# Mutating a nanobody against the ribonuclease P protein component

Target, the ribonuclease P protein component from Thermodesulfobacteriota: MSKVKNYPLPGAARVKTGKEFAEIRRRGRLFRTPHFLVYVHKNGTSQSRLGLTVSRKVGNAVKRNRVKRLLRECYRIHLQKQMVGYDLSIIARSGAHLLSFAQVVPELQERLGGKKV

Starting binder, a 125-residue nanobody (VHH): QVQLVESGGGSVQAGGSLRLSCVASGDISDDWAVGWFRQAPGKEREGVAALDLVLDSTYYADSVKGRFTVSLDNAKNTVYLQMNSLKPEDTALYYCAASREGHGLDLRPEDYKYWGQGTQVTVSA

A model of the two together, with the target as the first chain:
């Protein structure tokens, strides 16, 4: 099992406030997958930002934190550079804690498309 | 398509209680918001209470906090509004409303796509 050095996302790459999360949910384009609701909203900047919400229906804090870690890693490695100019808000739903990293990546990439981000 | 049917409205004296019910035609799922709005004559429609099922959150207008309680019975696809300590200013047409796909976040009527026909609540002094 290879280990990836886990660098936390800088503050500029994070959606920070409840008002910002609400705006992304209201005005963003929704991409639905089996385990995620993914909202994409143009932010008018040269930055990419990620917001994460994990439903309590996913499980306890350990399960939810694992899902957040997988999503941050997927974003950093596979999505961030394609998402310049966009805020991405990912809401994890029931069953997301059962996914491996190898399952999360294609689930998100398939719906977001490599051509348009 | 979602159809919403309200019931339980009526006339009551100040200090009294009413319980409103809203039956949804489809299954209420975890990407819904459901709630209650009201409109008094000559006023804009305002939010009263709502459940955001995406985040499992509850919202209340400041004017009803501590007096009104919103709840959901999933088995019956029914949203309730328990209204206690009613005041004449609570007099209004009360609407049940729903939003899908995670778009209903709080008490803003423009965030809700589906609406019932309303049930009248009249509170006399």
């Amino acid at each position: 099992m290879s280990k990836v050095k886990n660098y936390p996302l800088p503050g500029a790459a994070r959606v920070k406030t409840g008002k910002e999360f609400a705006e992304i949910r209201r005005r963003g384009r929704l991409f639905r997958t089996p385990h995620f609701l993914v909202y994409v909203h143009k932010n008018g900047t040269s930055q990419s930002r990620l917001g994460l919400t994990v439903s309590r229906k996913v499980g306890n804090a350990v399960k939810r934190n694992r899902v957040k870690r997988l999503l941050r890693e997927c974003y950093r490695i596979h999505l961030q550079k394609q998402m310049v100019g966009y805020d991405l808000s990912i809401i994890a739903r029931s069953g997301a804690h059962l996914l491996s990293f190898a399952q999360v990546v294609p689930e998100l990439q398939e719906r977001l498309g490599g051509k348009k981000v | 398509q979602v159809q919403l049917v309200e019931s339980g409205g009526g006339s009551v004296q100040a200090g009294g209680s009413l319980r409103l019910s809203c039956v949804a035609s489809g299954d209420i799922s975890d990407d819904w918001a459901v709630g209650w709005f009201r409109q008094a004559p000559g006023k804009e429609r305002e939010g009263v209470a709502a459940l955001d099922l995406v985040l499992d959150s509850t919202y209340y207008a400041d004017s009803v906090k501590g007096r009104f309680t919103v709840s959901l019975d999933n088995a019956k696809n029914t949203v309730y509004l328990q209204m206690n300590s009613l005041k004449p200013e609570d007099t209004a047409l009360y609407y049940c409303a729903a939003s899908r796909e995670g778009h209903g976040l709080d008490l803003r009527p423009e965030d809700y796509k589906y609406w019932g026909q309303g049930t009248q609540v009249t509170v006399s002094a």

The site on the target spans helix residues A22, I24, R25, R26, R27 and K57, strand residues R29, L30, R32, L37, Y39, T53 and I91, and loop residues G28 and R93. Numbering is sequential along each chain and follows no antibody scheme.

All structures and binding effects here are computed, and however plausible, none has been measured. Each step mutates the baseline, the best design so far. The first baseline is the starting nanobody, which has no reliable placement on the target.

## Step 1: L105R and D111E

L105R with D111E weakens predicted binding. Both sit in the binder's CDR3, where one replaces a hydrophobic side chain with a positive one and the other lengthens an acid. Neither design docks convincingly, so no contacts explain the result. The baseline stays.

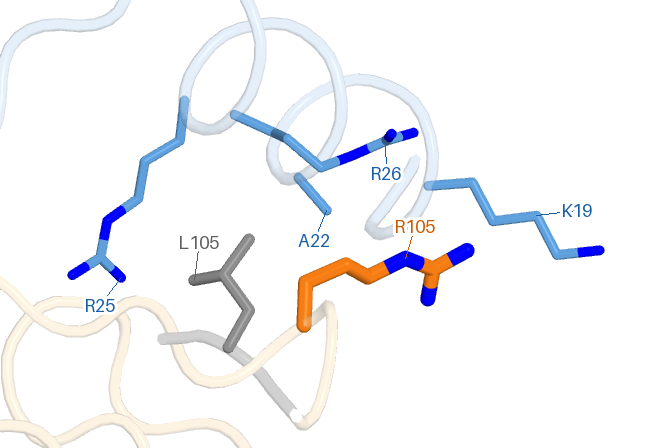
Binder L105R with target K19, A22, R25 and R26, showing the old side chain in gray, the new in orange and target residues in blue. These views use one predicted model apiece and draw its polar contacts as dashes; the description keeps to bonds found in a majority of the models.

## Step 2: D30S, E101D, D106Q and D111A

Introduced into the binder, D30S, E101D, D106Q and D111A give a lower predicted affinity and are dropped. The pose remains uncertain. Stripping negative charge from CDR1 and CDR3 may be a poor match for so arginine-rich a site.

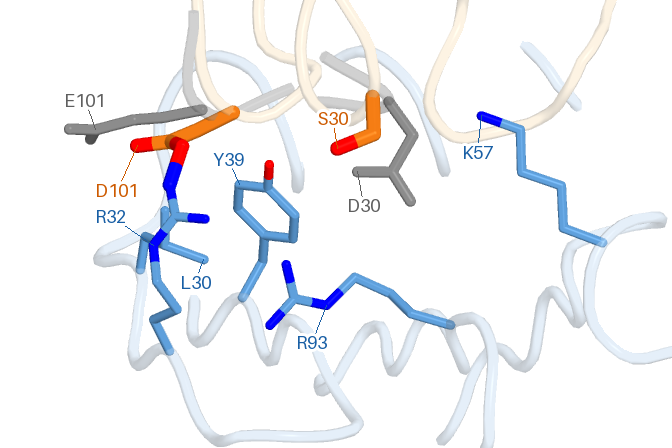
Binder E101D and D30S with target L30, R32, Y39, K57 and R93.

## Step 3: D111E

Carrying D111E alone, the binder is predicted to bind less well than the baseline, which stays. This CDR3 mutation keeps the charge and adds a methylene. With no dependable pose, the cause is unclear.

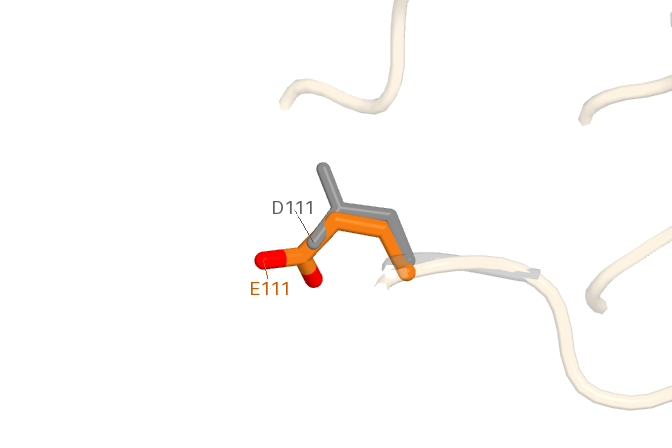
Binder D111E, with the old binder laid onto the new pose and no target residue near enough to draw.

## Step 4: E101Y, G104L, L107R and R108K

The CDR3 mutations E101Y, G104L, L107R and R108K weaken modelled binding to the target and are discarded. The loop becomes bulkier and more positive, which might repel the basic site, but there is still no trustworthy interface to inspect.

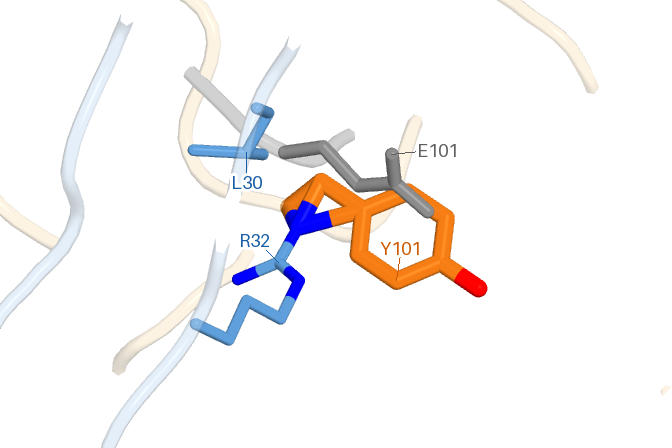
Binder E101Y with target L30 and R32.

## Step 5: D30G and D31F

Following D30G and D31F, the complex shows impaired predicted binding. CDR1 trades neighboring acids for a flexible glycine and an aromatic ring, and its placement stays unresolved. Lost negative charge is again a possible cause. The starting design remains the baseline.

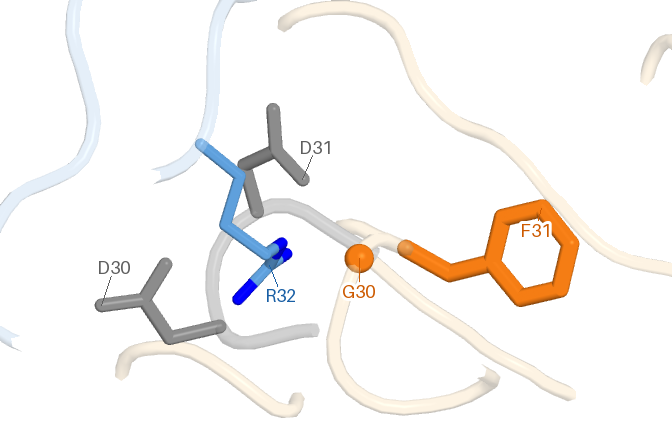
Binder D30G and D31F with target R32, the old binder laid onto the new pose.

## Step 6: E101S and G104L

E101S with G104L greatly improves predicted binding, and both are carried forward. The previously unplaced nanobody now has a well-defined pose. In CDR3, S101 makes a backbone hydrogen bond to target R32. Binder L104 rests against target A22, R25 and R26, and its main chain hydrogen-bonds to that of R25.

Arginine has a hydrocarbon stalk beneath its charged tip, so leucine can find nonpolar surface even on this basic helix. That packing may anchor the loop, while the small serine may let it approach closely. Neither mutation can take sole credit, and G104L was not enough among different partners in step 4.

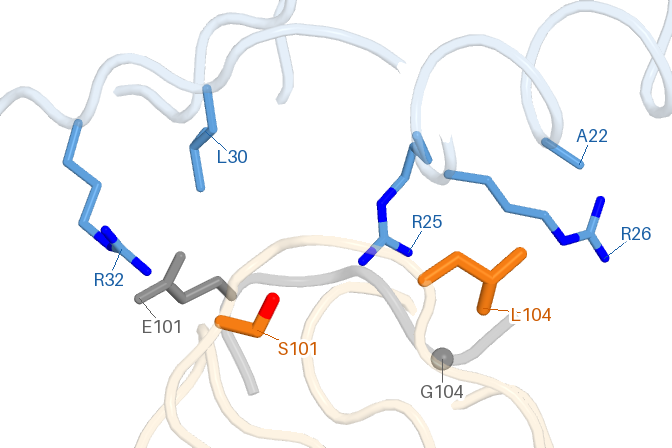
Binder E101S and G104L with target A22, R25, R26, L30 and R32.

## Step 7: D31Q and L53I

Once in the binder, D31Q and L53I give a severely compromised predicted affinity and are not kept. In the baseline, CDR1 residue D31 forms a salt bridge with target R32 and lies against target L37. CDR2 residue L53 makes a backbone hydrogen bond to target K57.

The variant cannot be placed reliably. Neutral glutamine cannot preserve the salt bridge, a plausible cause, though the β-branched isoleucine may also disturb CDR2.

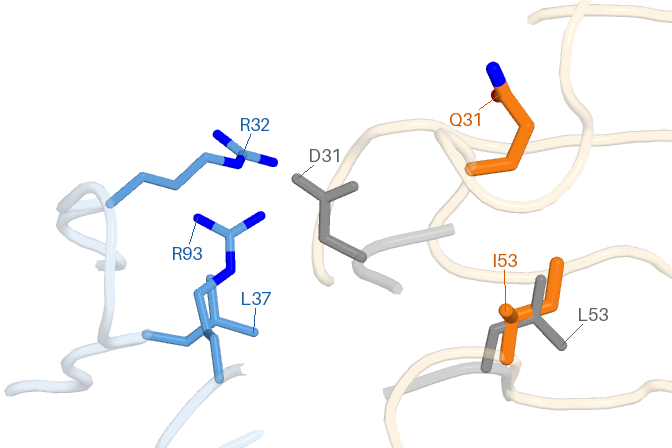
Binder D31Q and L53I with target R32, L37 and R93, the variant laid onto the earlier pose.

## Step 8: D31E, L53F, V54Y and G102A

With D31E, L53F, V54Y and G102A, the binder falls far below the baseline in predicted binding, so the set is dropped. Besides the D31 and L53 contacts, the baseline has CDR2 residue V54 nestled among target R25, L37 and I91. CDR3 residue G102 makes backbone hydrogen bonds to target R25 and Y39.

No clear pose survives. Every mutation enlarges a residue, which suggests crowding, but the individual effects cannot be separated.

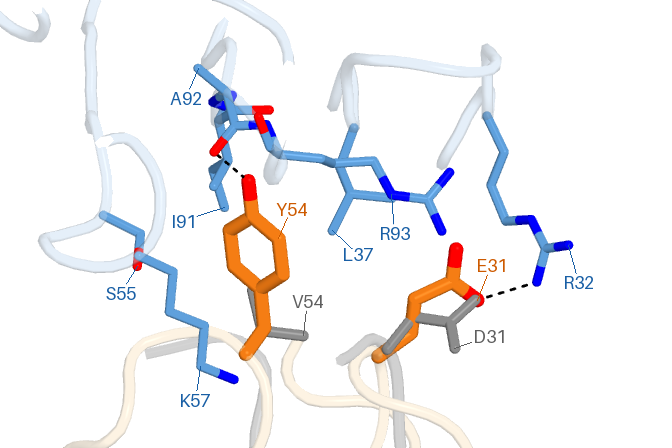
Binder V54Y and D31E with target residues including R32, L37, K57, I91 and R93.

## Step 9: D31R, L53V, S101G and L104F

Spread across the binder's CDRs, D31R, L53V, S101G and L104F sharply weaken computed binding, and the baseline stands. Arginine puts a positive charge where binder D31 paired with target R32, so repulsion is likely. Phenylalanine may also fit the target helix less well than binder L104, and glycine may loosen CDR3. The variant's pose is too uncertain to distinguish these explanations.

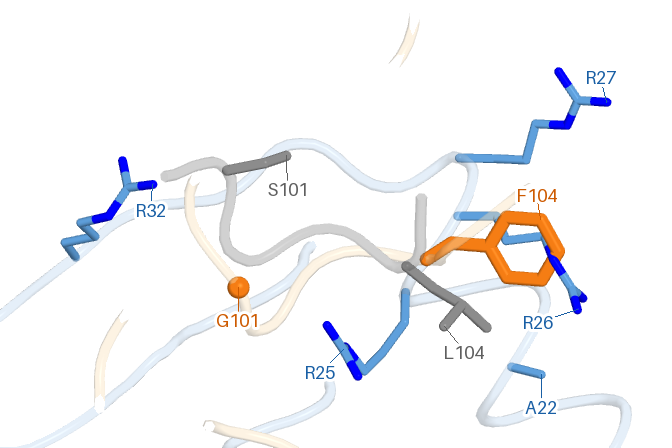
Binder L104F and S101G with target A22, R25, R26, R27 and R32, the variant laid onto the earlier pose.

## Step 10: D106E

After D106E, the complex shows improved predicted binding, and the mutation joins the baseline. This CDR3 position forms a salt bridge with target R26 both before and after. Glutamate's extra reach may allow a more relaxed pairing, although the contacts alone do not explain the gain.

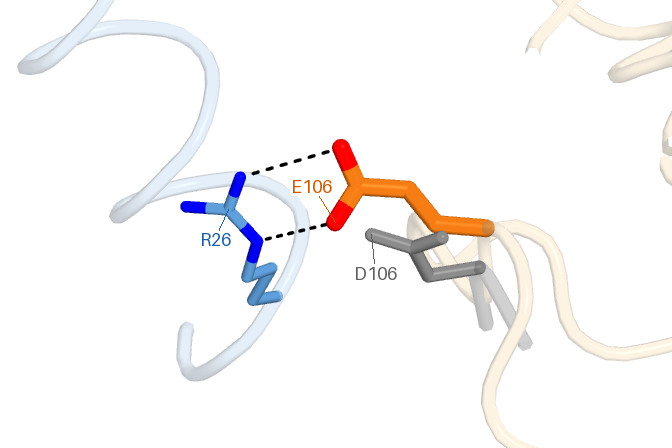
Binder D106E with target R26.

## Step 11: S57T, R100Q, H103Q and K113N

Together, S57T, R100Q, H103Q and K113N improve predicted binding and are all carried forward. In CDR3, R100 held a positive charge close to target R32, whereas neutral Q100 makes a backbone hydrogen bond to it. Binder Q103 retains histidine's hydrogen bonds to target R25 and the G28 backbone but gives up its packing against R25.

Binder positions 57 (CDR2) and 113 (CDR3) have no lasting target contact in either design. Elsewhere, binder V54 gains a backbone hydrogen bond to target K57. Relief of repulsion is an appealing explanation, but R100Q is not tested alone.

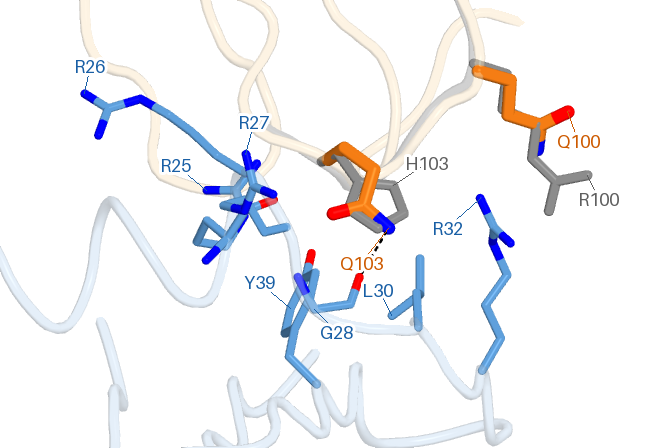
Binder H103Q and R100Q with target residues including R25, G28, L30 and R32.

## Step 12: D31G, D52T, L55M and Q100L

Introducing D31G, D52T, L55M and Q100L gives a much lower predicted affinity, and none is kept. In the baseline's CDR2, D52 forms a salt bridge with target R25 and L55 leans on target I91. Binder D31 and Q100 both engage target R32.

The variant has no settled pose. Removing the salt-bridging acids probably contributes, though the other mutations may share the blame.

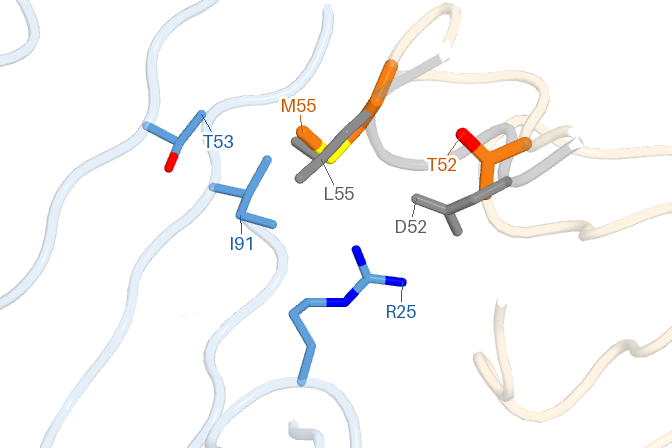
Binder L55M and D52T with target R25, T53 and I91, the variant laid onto the earlier pose.

## Step 13: L53A and G102K

Bearing L53A and G102K, the binder is heavily impaired in predicted binding relative to the baseline, which stays. Binder L53 only grazes target K57 by now, while binder G102 makes backbone hydrogen bonds to target R25 and Y39.

The variant loses its defined placement. Lysine adds bulk and positive charge where the main chain meets the target. A need for glycine would also fit step 8, but neither step isolates this position.

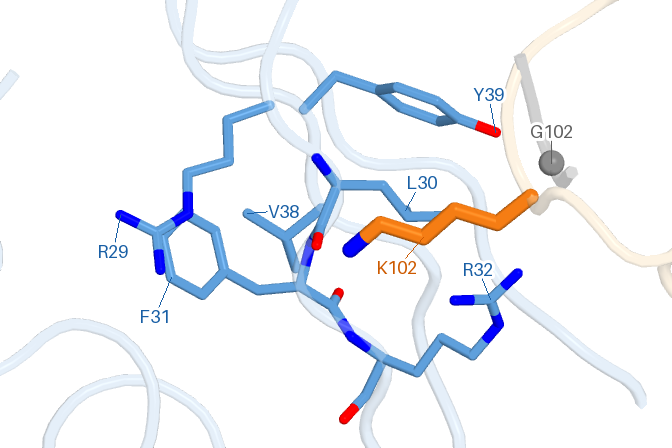
Binder G102K with target R29, L30, F31, R32, V38 and Y39.

## Step 14: D30G

The CDR1 mutation D30G greatly weakens modelled binding to the target and is dropped. Binder D30 forms a salt bridge with target R93, whereas glycine holds no persistent contact. Binder V54 also loses its hydrogen bond to target K57, and new packing of binder R108 against target R26 does not compensate.

This lone mutation ties the loss to position 30, most likely through its salt bridge. Steps 2 and 5, which also remove this acid, fit that reading.

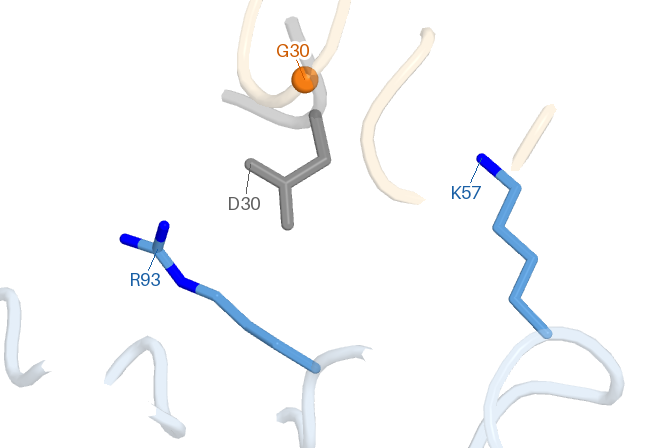
Binder D30G with target K57 and R93.

## Step 15: Q103H and E110K

Following Q103H and E110K in CDR3, the complex shows weaker predicted binding, so the baseline holds. The restored histidine keeps the hydrogen bonds to target R25 and G28 and adds packing against R25 and L30. However, binder V54 loses its bond to target K57.

Binder position 110 makes no stable target contact either way, but reversing its charge may reduce long-range attraction. Either mutation could be responsible, and extra packing evidently does not guarantee a better prediction.

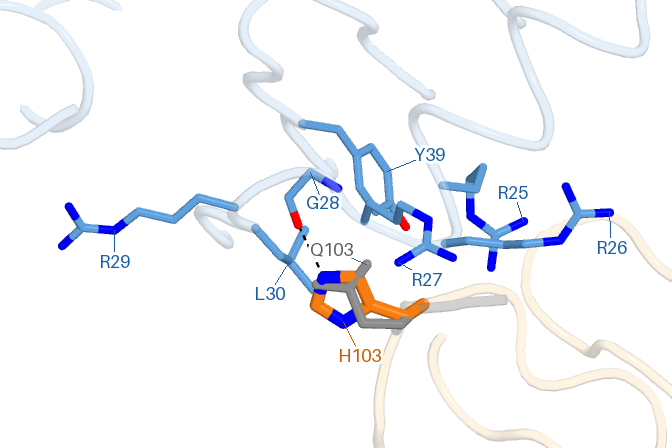
Binder Q103H with target residues including R25, G28, L30 and Y39.

## The resulting design

The best design comes from step 11 and carries S57T, R100Q, E101S, H103Q, G104L, D106E and K113N. Its interface is modelled with confidence, and its predicted binding is far better than that of the starting nanobody.

Final sequence: QVQLVESGGGSVQAGGSLRLSCVASGDISDDWAVGWFRQAPGKEREGVAALDLVLDTTYYADSVKGRFTVSLDNAKNTVYLQMNSLKPEDTALYYCAASQSGQLLELRPEDYNYWGQGTQVTVSA

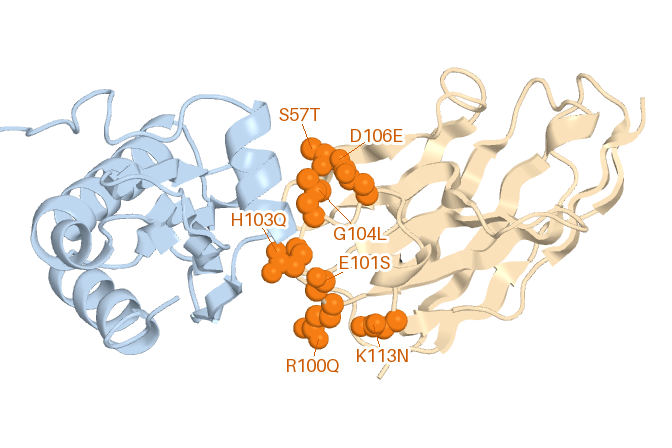
The whole final complex, with the target pale blue, the binder pale orange and side chains that differ from the start as orange spheres.

## What this target wants from a binder

The predictions favor acids facing the target's arginines. Binder D30, D31, D52 and E106 pair with target R93, R32, R25 and R26, respectively. Single mutations support aspartate over glycine at position 30 and glutamate over aspartate at 106, while the evidence for the others comes from combined mutations.

They also favor aliphatic side chains of moderate size, with binder V54 and L55 around target I91 and binder L104 on the helix at target A22, R25 and R26. Binder residues 100 to 103 carry backbone hydrogen bonds and fare best as an uncharged run of glutamine, serine, glycine and glutamine.

The modelled results argue against removing the paired acids, adding bulk around binder positions 54 and 102, or bringing more positive charge toward this already basic surface.